Substitutions in a minibinder against a Streptomyces DUF6193 protein

The target was a DUF6193 family natural product biosynthesis protein from an unclassified Streptomyces.

Target sequence: MESIEEEAGSADESVAAKWADVLSCDPDLIDRAVPRTAYSHLSLRQFYPMVGHGVLFLRRSTRWPYARDVATAYPLFKGGYRVFRDSDRTELGEVDTVEEAYALIAAHLPDDCGRPSR

Starting binder sequence: MIEDLRYENLDDGDLRSIRLRYRLNGRSYYTYLNYPPEADRPTAGNVSYYSQDEDPSHSVQEEVVDEFLRRLQ

Folding the sequences together gives this model.
Amino acid sequence: MESIEEEAGSADESVAAKWADVLSCDPDLIDRAVPRTAYSHLSLRQFYPMVGHGVLFLRRSTRWPYARDVATAYPLFKGGYRVFRDSDRTELGEVDTVEEAYALIAAHLPDDCGRPSR
Amino acid sequence: MIEDLRYENLDDGDLRSIRLRYRLNGRSYYTYLNYPPEADRPTAGNVSYYSQDEDPSHSVQEEVVDEFLRRLQ
Repeated sequence: MESIEEEAGSADESVAAKWADVLSCDPDLIDRAVPRTAYSHLSLRQFYPMVGHGVLFLRRSTRWPYARDVATAYPLFKGGYRVFRDSDRTELGEVDTVEEAYALIAAHLPDDCGRPSR
Repeated sequence: MIEDLRYENLDDGDLRSIRLRYRLNGRSYYTYLNYPPEADRPTAGNVSYYSQDEDPSHSVQEEVVDEFLRRLQ
């Protein structure tokens, strides 16, 4: 059972544990370069990572329903990523590399997103 | 219009995933859906969808996804 109460240590521990799982997950599930690159951004480490069919989703909460206002890098068969924010159906761009994708995502976070004082 | 719409549940990590297969103007396409495992079914409010191909656009994919969700009801 995950805790999302204001006990900062417990919520932070849940997110940290989830990142550990995702960073070491089966490479057939997702290209590990994806979560590794996302994790290289300090502003993204605070979000709860979830993996679904080759895609890394970053959530501002550990319980459903999810806000979906952190954009997602969707992989393209040709290579590269289409970066899309589901909450307002905004395509932020199409980029060639995972590094570009997560730079774009990190640059378009909501202003109040990721503040530890929550 | 949307022809031959079929679906397949996929085994995936943290989310439930579905692959849609369909045809538009004689061409075959795929759209993937992900939705939370806590939900009983996919809905317009809980799905994220994408294609690995450049086509169709997100708006066209939305039409396909909406049709799929209508058929589930």

Nothing was measured at the bench, and every structure and effect on binding described here is a computed prediction.

The first design made H58Y and E62P in the binder's helix. H58 had rested against target F84, and E62 had formed a salt bridge with target R89. Carrying both, the binder was predicted to bind worse than the starting design, which remained the incumbent. No reliable pose emerged. Proline lacks a backbone amide hydrogen and may have disturbed the helix, but its effect was not separated from the tyrosine's.

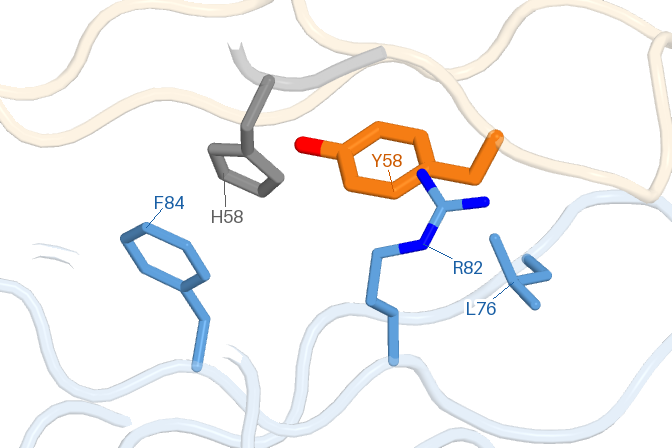
H58Y laid onto the earlier pose near target L76, R82 and F84, with the old side chain gray, the new one orange and target residues blue. Only one of the repeated predictions is pictured each time, with dashes for its possible hydrogen bonds; a bond that most other predictions lack is treated as absent in the text.

The second design made the loop substitutions V47I and D53N. The backbone of V47 had hydrogen-bonded to target R68, while D53 had only grazed target L76, F77 and R82. With these made, predicted affinity was about preserved, and the incumbent stayed. I47 kept the backbone bond, which needs no particular side chain. N53 settled against target F77 and binder H58 reached target R82, but binder E54 lost its backbone bond to that arginine, so gains and losses may have cancelled.

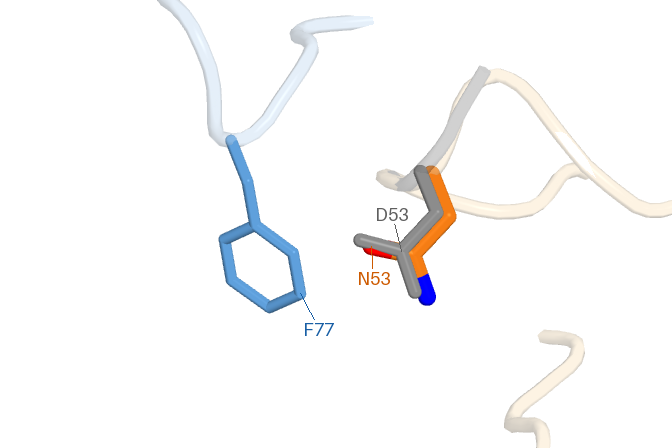
D53N beside target F77.

The third design made D12S and L15E in one loop. D12 had hydrogen-bonded to target H53, and L15 had lain against target M50, G52 and F57, its backbone paired with V51. In the modelled complex, this variant enhanced affinity and became the incumbent. E15 kept the backbone pairing and the F57 contact and added a salt bridge to target R59. S12 only brushed target H53, whose backbone gained a hydrogen bond from binder N34. Glutamate plausibly suited the site because its methylenes could cover the aromatic ring while its charge reached the arginine, though neither substitution was tried alone.

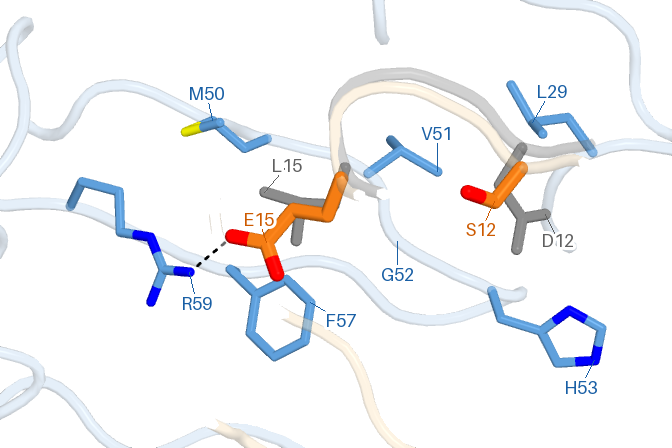
L15E and D12S among target L29, M50, V51, G52, H53, F57 and R59.

The fourth design made V47M and Q52I. V47 had bonded to target R68 through its backbone, and Q52 had leaned on target F77 and paired with its backbone. Carrying these, the binder was expected to bind worse than the incumbent, and both were dropped. The new residues kept those interactions, and the backbone of binder D11 even gained a bond to target H53, so the contacts did not explain the decline.

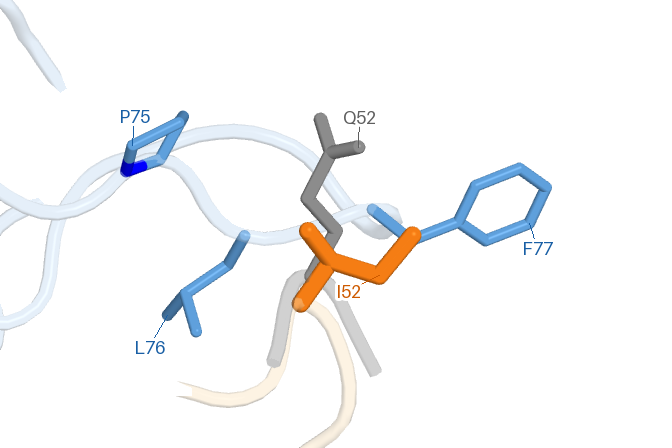
Q52I beside target P75, L76 and F77.

The fifth design made Y30W in a strand and P37L in a loop. Y30 had scarcely reached target F77, and P37 had no lasting contact with the target. Computed affinity slipped, leaving the incumbent in place. Neither new residue engaged the target, and binder E15 lost its backbone pairing with target V51. The cost may have been indirect, through the binder's own shape.

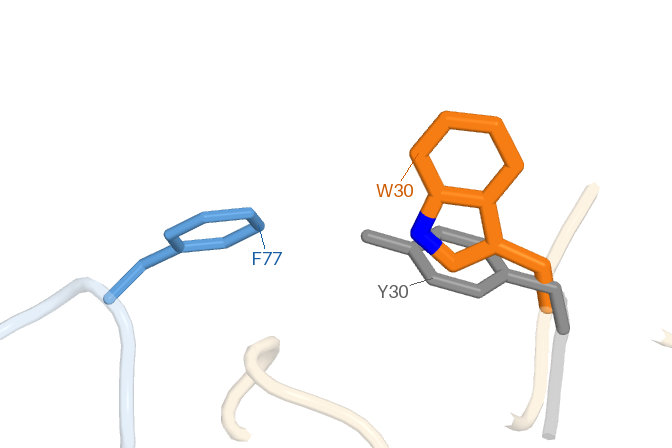
Y30W near target F77.

The sixth design made Q52R and H58W, where the old residues had lain against target F77 and F84, respectively. For the binder in complex with the target, the pair was predicted to enhance affinity, and it was carried forward. R52 retained the glutamine's contacts, backbone pairing included. W58 stayed on target F84 and added a hydrogen bond to target E91. An indole offers both a broad face and a hydrogen-bond donor, which may have suited this patch, but the gain belonged to the two substitutions together.

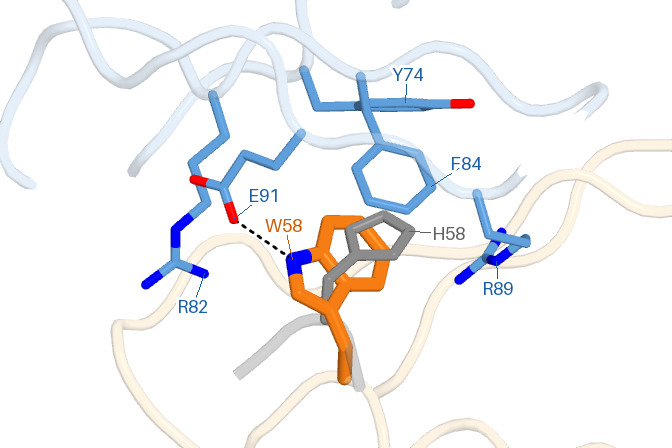
H58W among target Y74, R82, F84, R89 and E91.

The seventh design made only E38D. In its loop, E38 had rested on target W64 and hydrogen-bonded to target Y66. Carrying the aspartate, the binder was predicted to bind far worse than the incumbent, and the substitution was discarded. The complex could not be modelled with confidence. Since the charge was unchanged, the likely issue was length: a side chain shorter by one methylene may not have fitted along these aromatic residues.

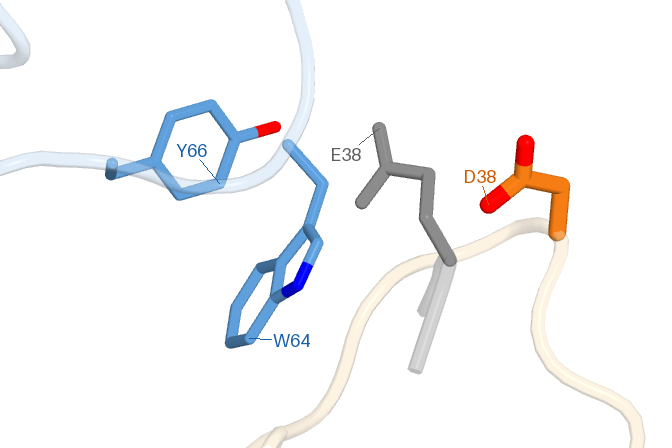
E38D beside target W64 and Y66.

The eighth design made the loop substitutions A39F and D53P. A39 had touched target W64, and D53 had skimmed target L76, F77 and R82. Modelled affinity fell steeply, so the incumbent stood. F39 still met target W64, and P53 just reached F77. Binder E38 traded its hold on target W64 and Y66 for a bond to the W64 backbone, and binder S48 lost its hydrogen bond to target D86. Despite new contacts from binder E15 and N46, the bulky ring or the rigid proline may have strained the fit.

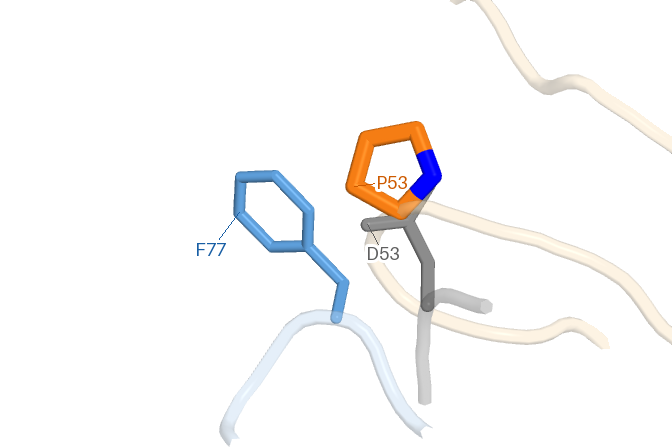
D53P beside target F77.

The ninth design made D11E in a loop and Y32K in a strand. Both old residues had met target H53, D11 faintly and Y32 more closely. The variant was predicted to reduce affinity greatly and was not kept. There was no trustworthy pose to inspect. Replacing an aromatic strand residue with a flexible cation might have weakened the binder's sheet, although D11E could also have contributed.

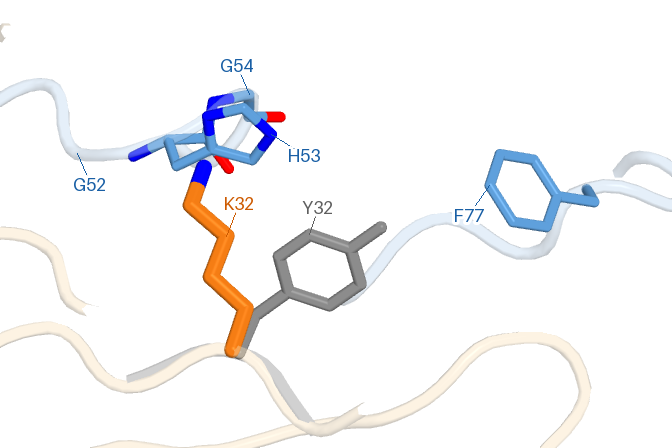
Y32K laid onto the earlier pose near target G52, H53, G54 and F77.

The tenth design made D14T and N46A, both in loops. D14 had formed a salt bridge with target K18, touched M50 and hydrogen-bonded to the V51 backbone; N46 had lightly touched target W64 and R68. Carrying these, the binder was expected to bind much like the incumbent, which was retained. T14 lost the salt bridge but lay against target K18 and kept the bonds to V51, which binder G13 now joined. A46 sat against target W64. Backbone bonding may have mattered more than charge at position 14, unless the added contacts masked a loss.

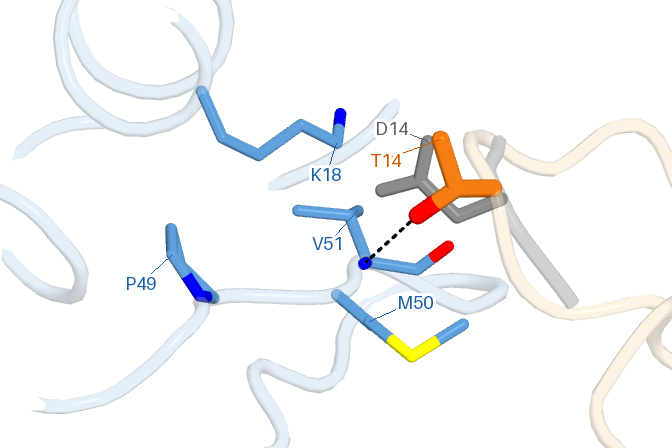
D14T among target K18, P49, M50 and V51.

The eleventh design made E62D, at a helix position that had no persistent target contact in the incumbent's model. Predicted affinity held roughly level, and the glutamate stayed. D62 formed a salt bridge with target R89, while binder E38 shifted from the target W64 and Y66 side chains to the W64 backbone. An exposed ion pair competes with water, which could explain why this one brought no clear gain.

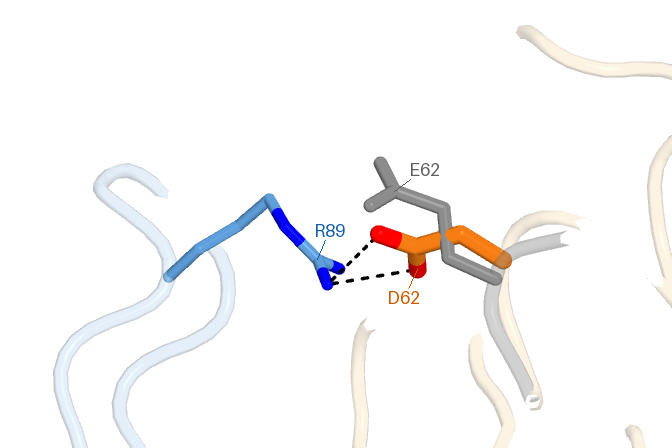
E62D beside target R89.

The twelfth design made D53N alone, at the edge of target L76, F77 and R82. In the computed complex it was affinity-neutral, and the incumbent was unchanged. N53 made the same glancing contacts. Together with the second design, this suggested that the negative charge there contributed little.

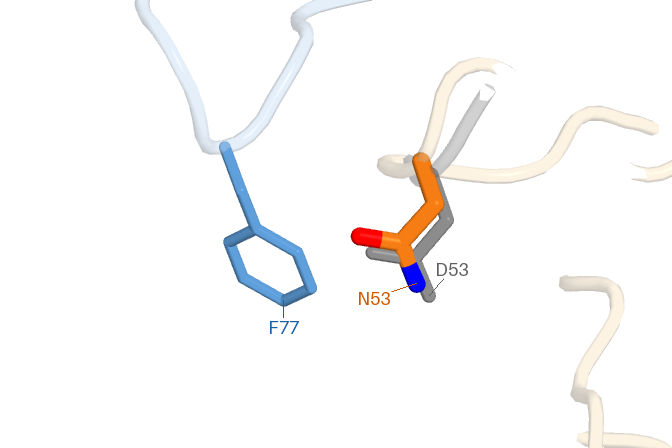
D53N near target F77.

The thirteenth design made N46D, replacing a loop asparagine that had only skirted target W64 and R68. Carrying this single substitution, the binder was predicted to bind better and became the incumbent. D46 lay against target W64 and hydrogen-bonded to it, and binder R52 gained a bond to the backbone of target P75. A carboxylate is a good acceptor for an indole NH, and the nearby target R68 may have favored its charge. Alanine had also touched W64, in a design with no net gain, so the polar interaction was the likelier benefit.

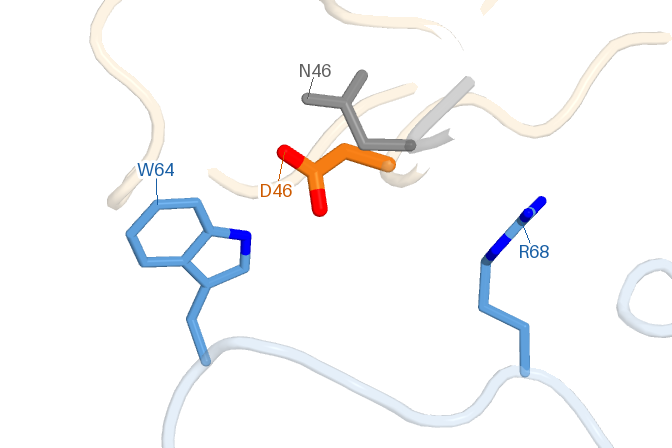
N46D beside target W64 and R68.

The fourteenth design made Y32W and E62D. In the incumbent's model, Y32 had no stable target contact and E62 formed a salt bridge with target R89. With both made, expected affinity dropped sharply, and neither was adopted. D62 kept the bridge. W32 reached target H53, but binder L10 lost its contact there, and binder R52 lost its bond to target P75. Because E62D alone had been neutral in an earlier background, suspicion fell on the tryptophan, which may have crowded the site.

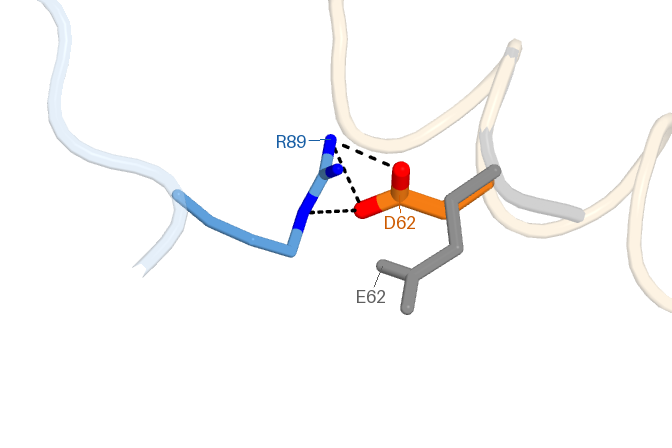
E62D near target R89.

The fifteenth design made E15L and S48T. E15 had touched target M50 and F57, paired with the V51 backbone and formed a salt bridge with R59. S48, in a strand, had touched target F57 and hydrogen-bonded to D86. This variant was modelled as strongly affinity-reducing and was set aside. L15 kept only the nonpolar contacts, T48 met target F57 and D86 without the hydrogen bond, and binder N34 left F57. The lost polar interactions probably mattered, though the cost could not be divided between the two positions.

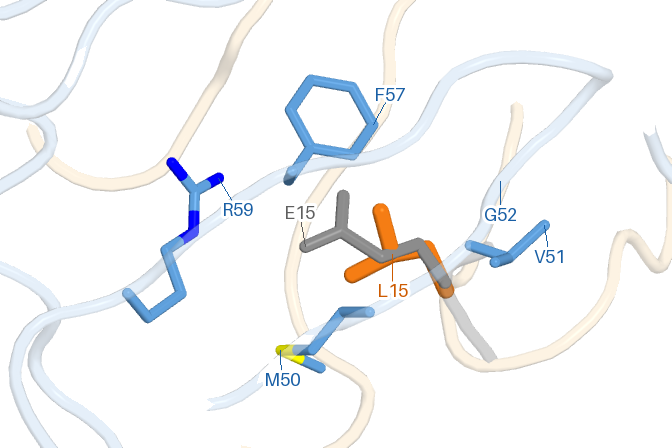
E15L among target M50, V51, G52, F57 and R59.

The sixteenth design made the loop substitutions L10Y and R52A. L10 had rested on target H53, and R52 had lain along target P75 and F77, bonding to the backbone of each. Carrying these, the binder was predicted to bind far worse, and the incumbent remained. Y10 stayed on target H53 and added a backbone bond to it. A52 kept target F77 but lost P75, and binder A39 came away from target W64. Losing the arginine's reach was a plausible cause, but the larger residue at position 10 could not be excluded.

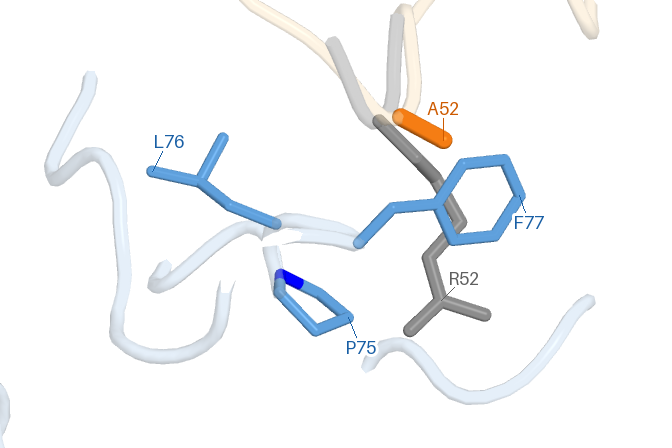
R52A beside target P75, L76 and F77.

The seventeenth design made the strand substitutions Y32F and S48D. Y32 had lacked a consistent target contact, whereas S48 had touched target F57 and hydrogen-bonded to D86. Computed affinity fell a long way, and the pair was rejected. No dependable pose was found. An aspartate at position 48 would be expected to repel target D86, although removing the tyrosine hydroxyl may also have mattered.

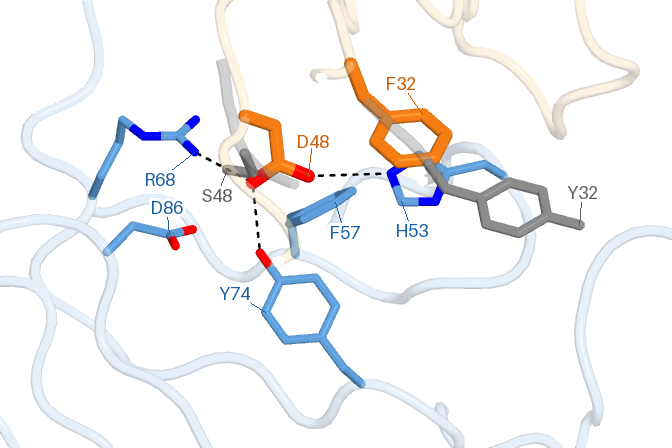
S48D and Y32F among target H53, F57, R68, Y74 and D86.

The best design overall was the thirteenth, carrying D12S, L15E, N46D, Q52R and H58W. It had a confidently modelled interface and was predicted to bind far better than the starting binder.

Final binder sequence: MIEDLRYENLDSGDERSIRLRYRLNGRSYYTYLNYPPEADRPTAGDVSYYSRDEDPSWSVQEEVVDEFLRRLQ

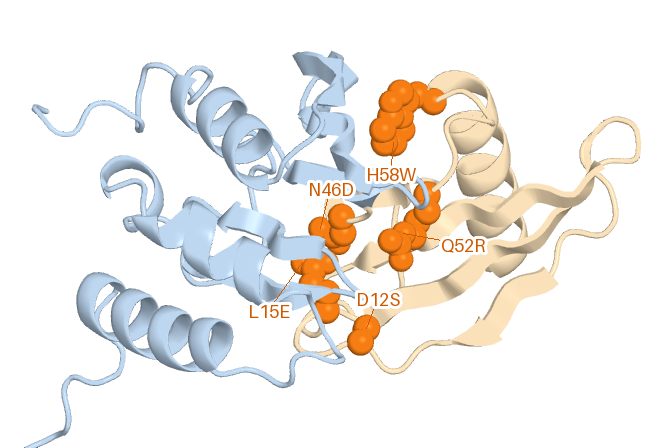
The whole final complex, with the target pale blue, the binder pale orange and side chains that differ from the start as orange spheres.

The predictions favored a binder that joined backbone hydrogen bonds to well-placed polar side chains. Binder positions 14 and 15 paired with the backbone of target V51, positions 45 and 47 bonded through their backbones to target R68, and position 52 paired with target F77. At position 15, the favored glutamate covered target M50 and F57 while reaching R59. Target W64 and Y66 were best served by glutamate at 38 and aspartate at 46, the two preferences established by single substitutions, with P36 and A39 alongside.

On evidence from paired substitutions, the predictions also favored a small hydroxyl side chain at 48 facing target D86, specifically serine, along with arginine at 52 along target P75 and F77, and tryptophan at 58 against target F84. In the final model that tryptophan also touched target R82 but no longer bonded to E91. Position 53 tolerated asparagine, and position 62 either acid.

The predictions argued against shortening E38 and, less directly, against an acid at 48, a shortened side chain at 52, added bulk at 39 and proline at 53 or 62. Every design that replaced Y32 fared far worse, always with a second substitution, so that tyrosine seemed worth keeping even without a steady target contact.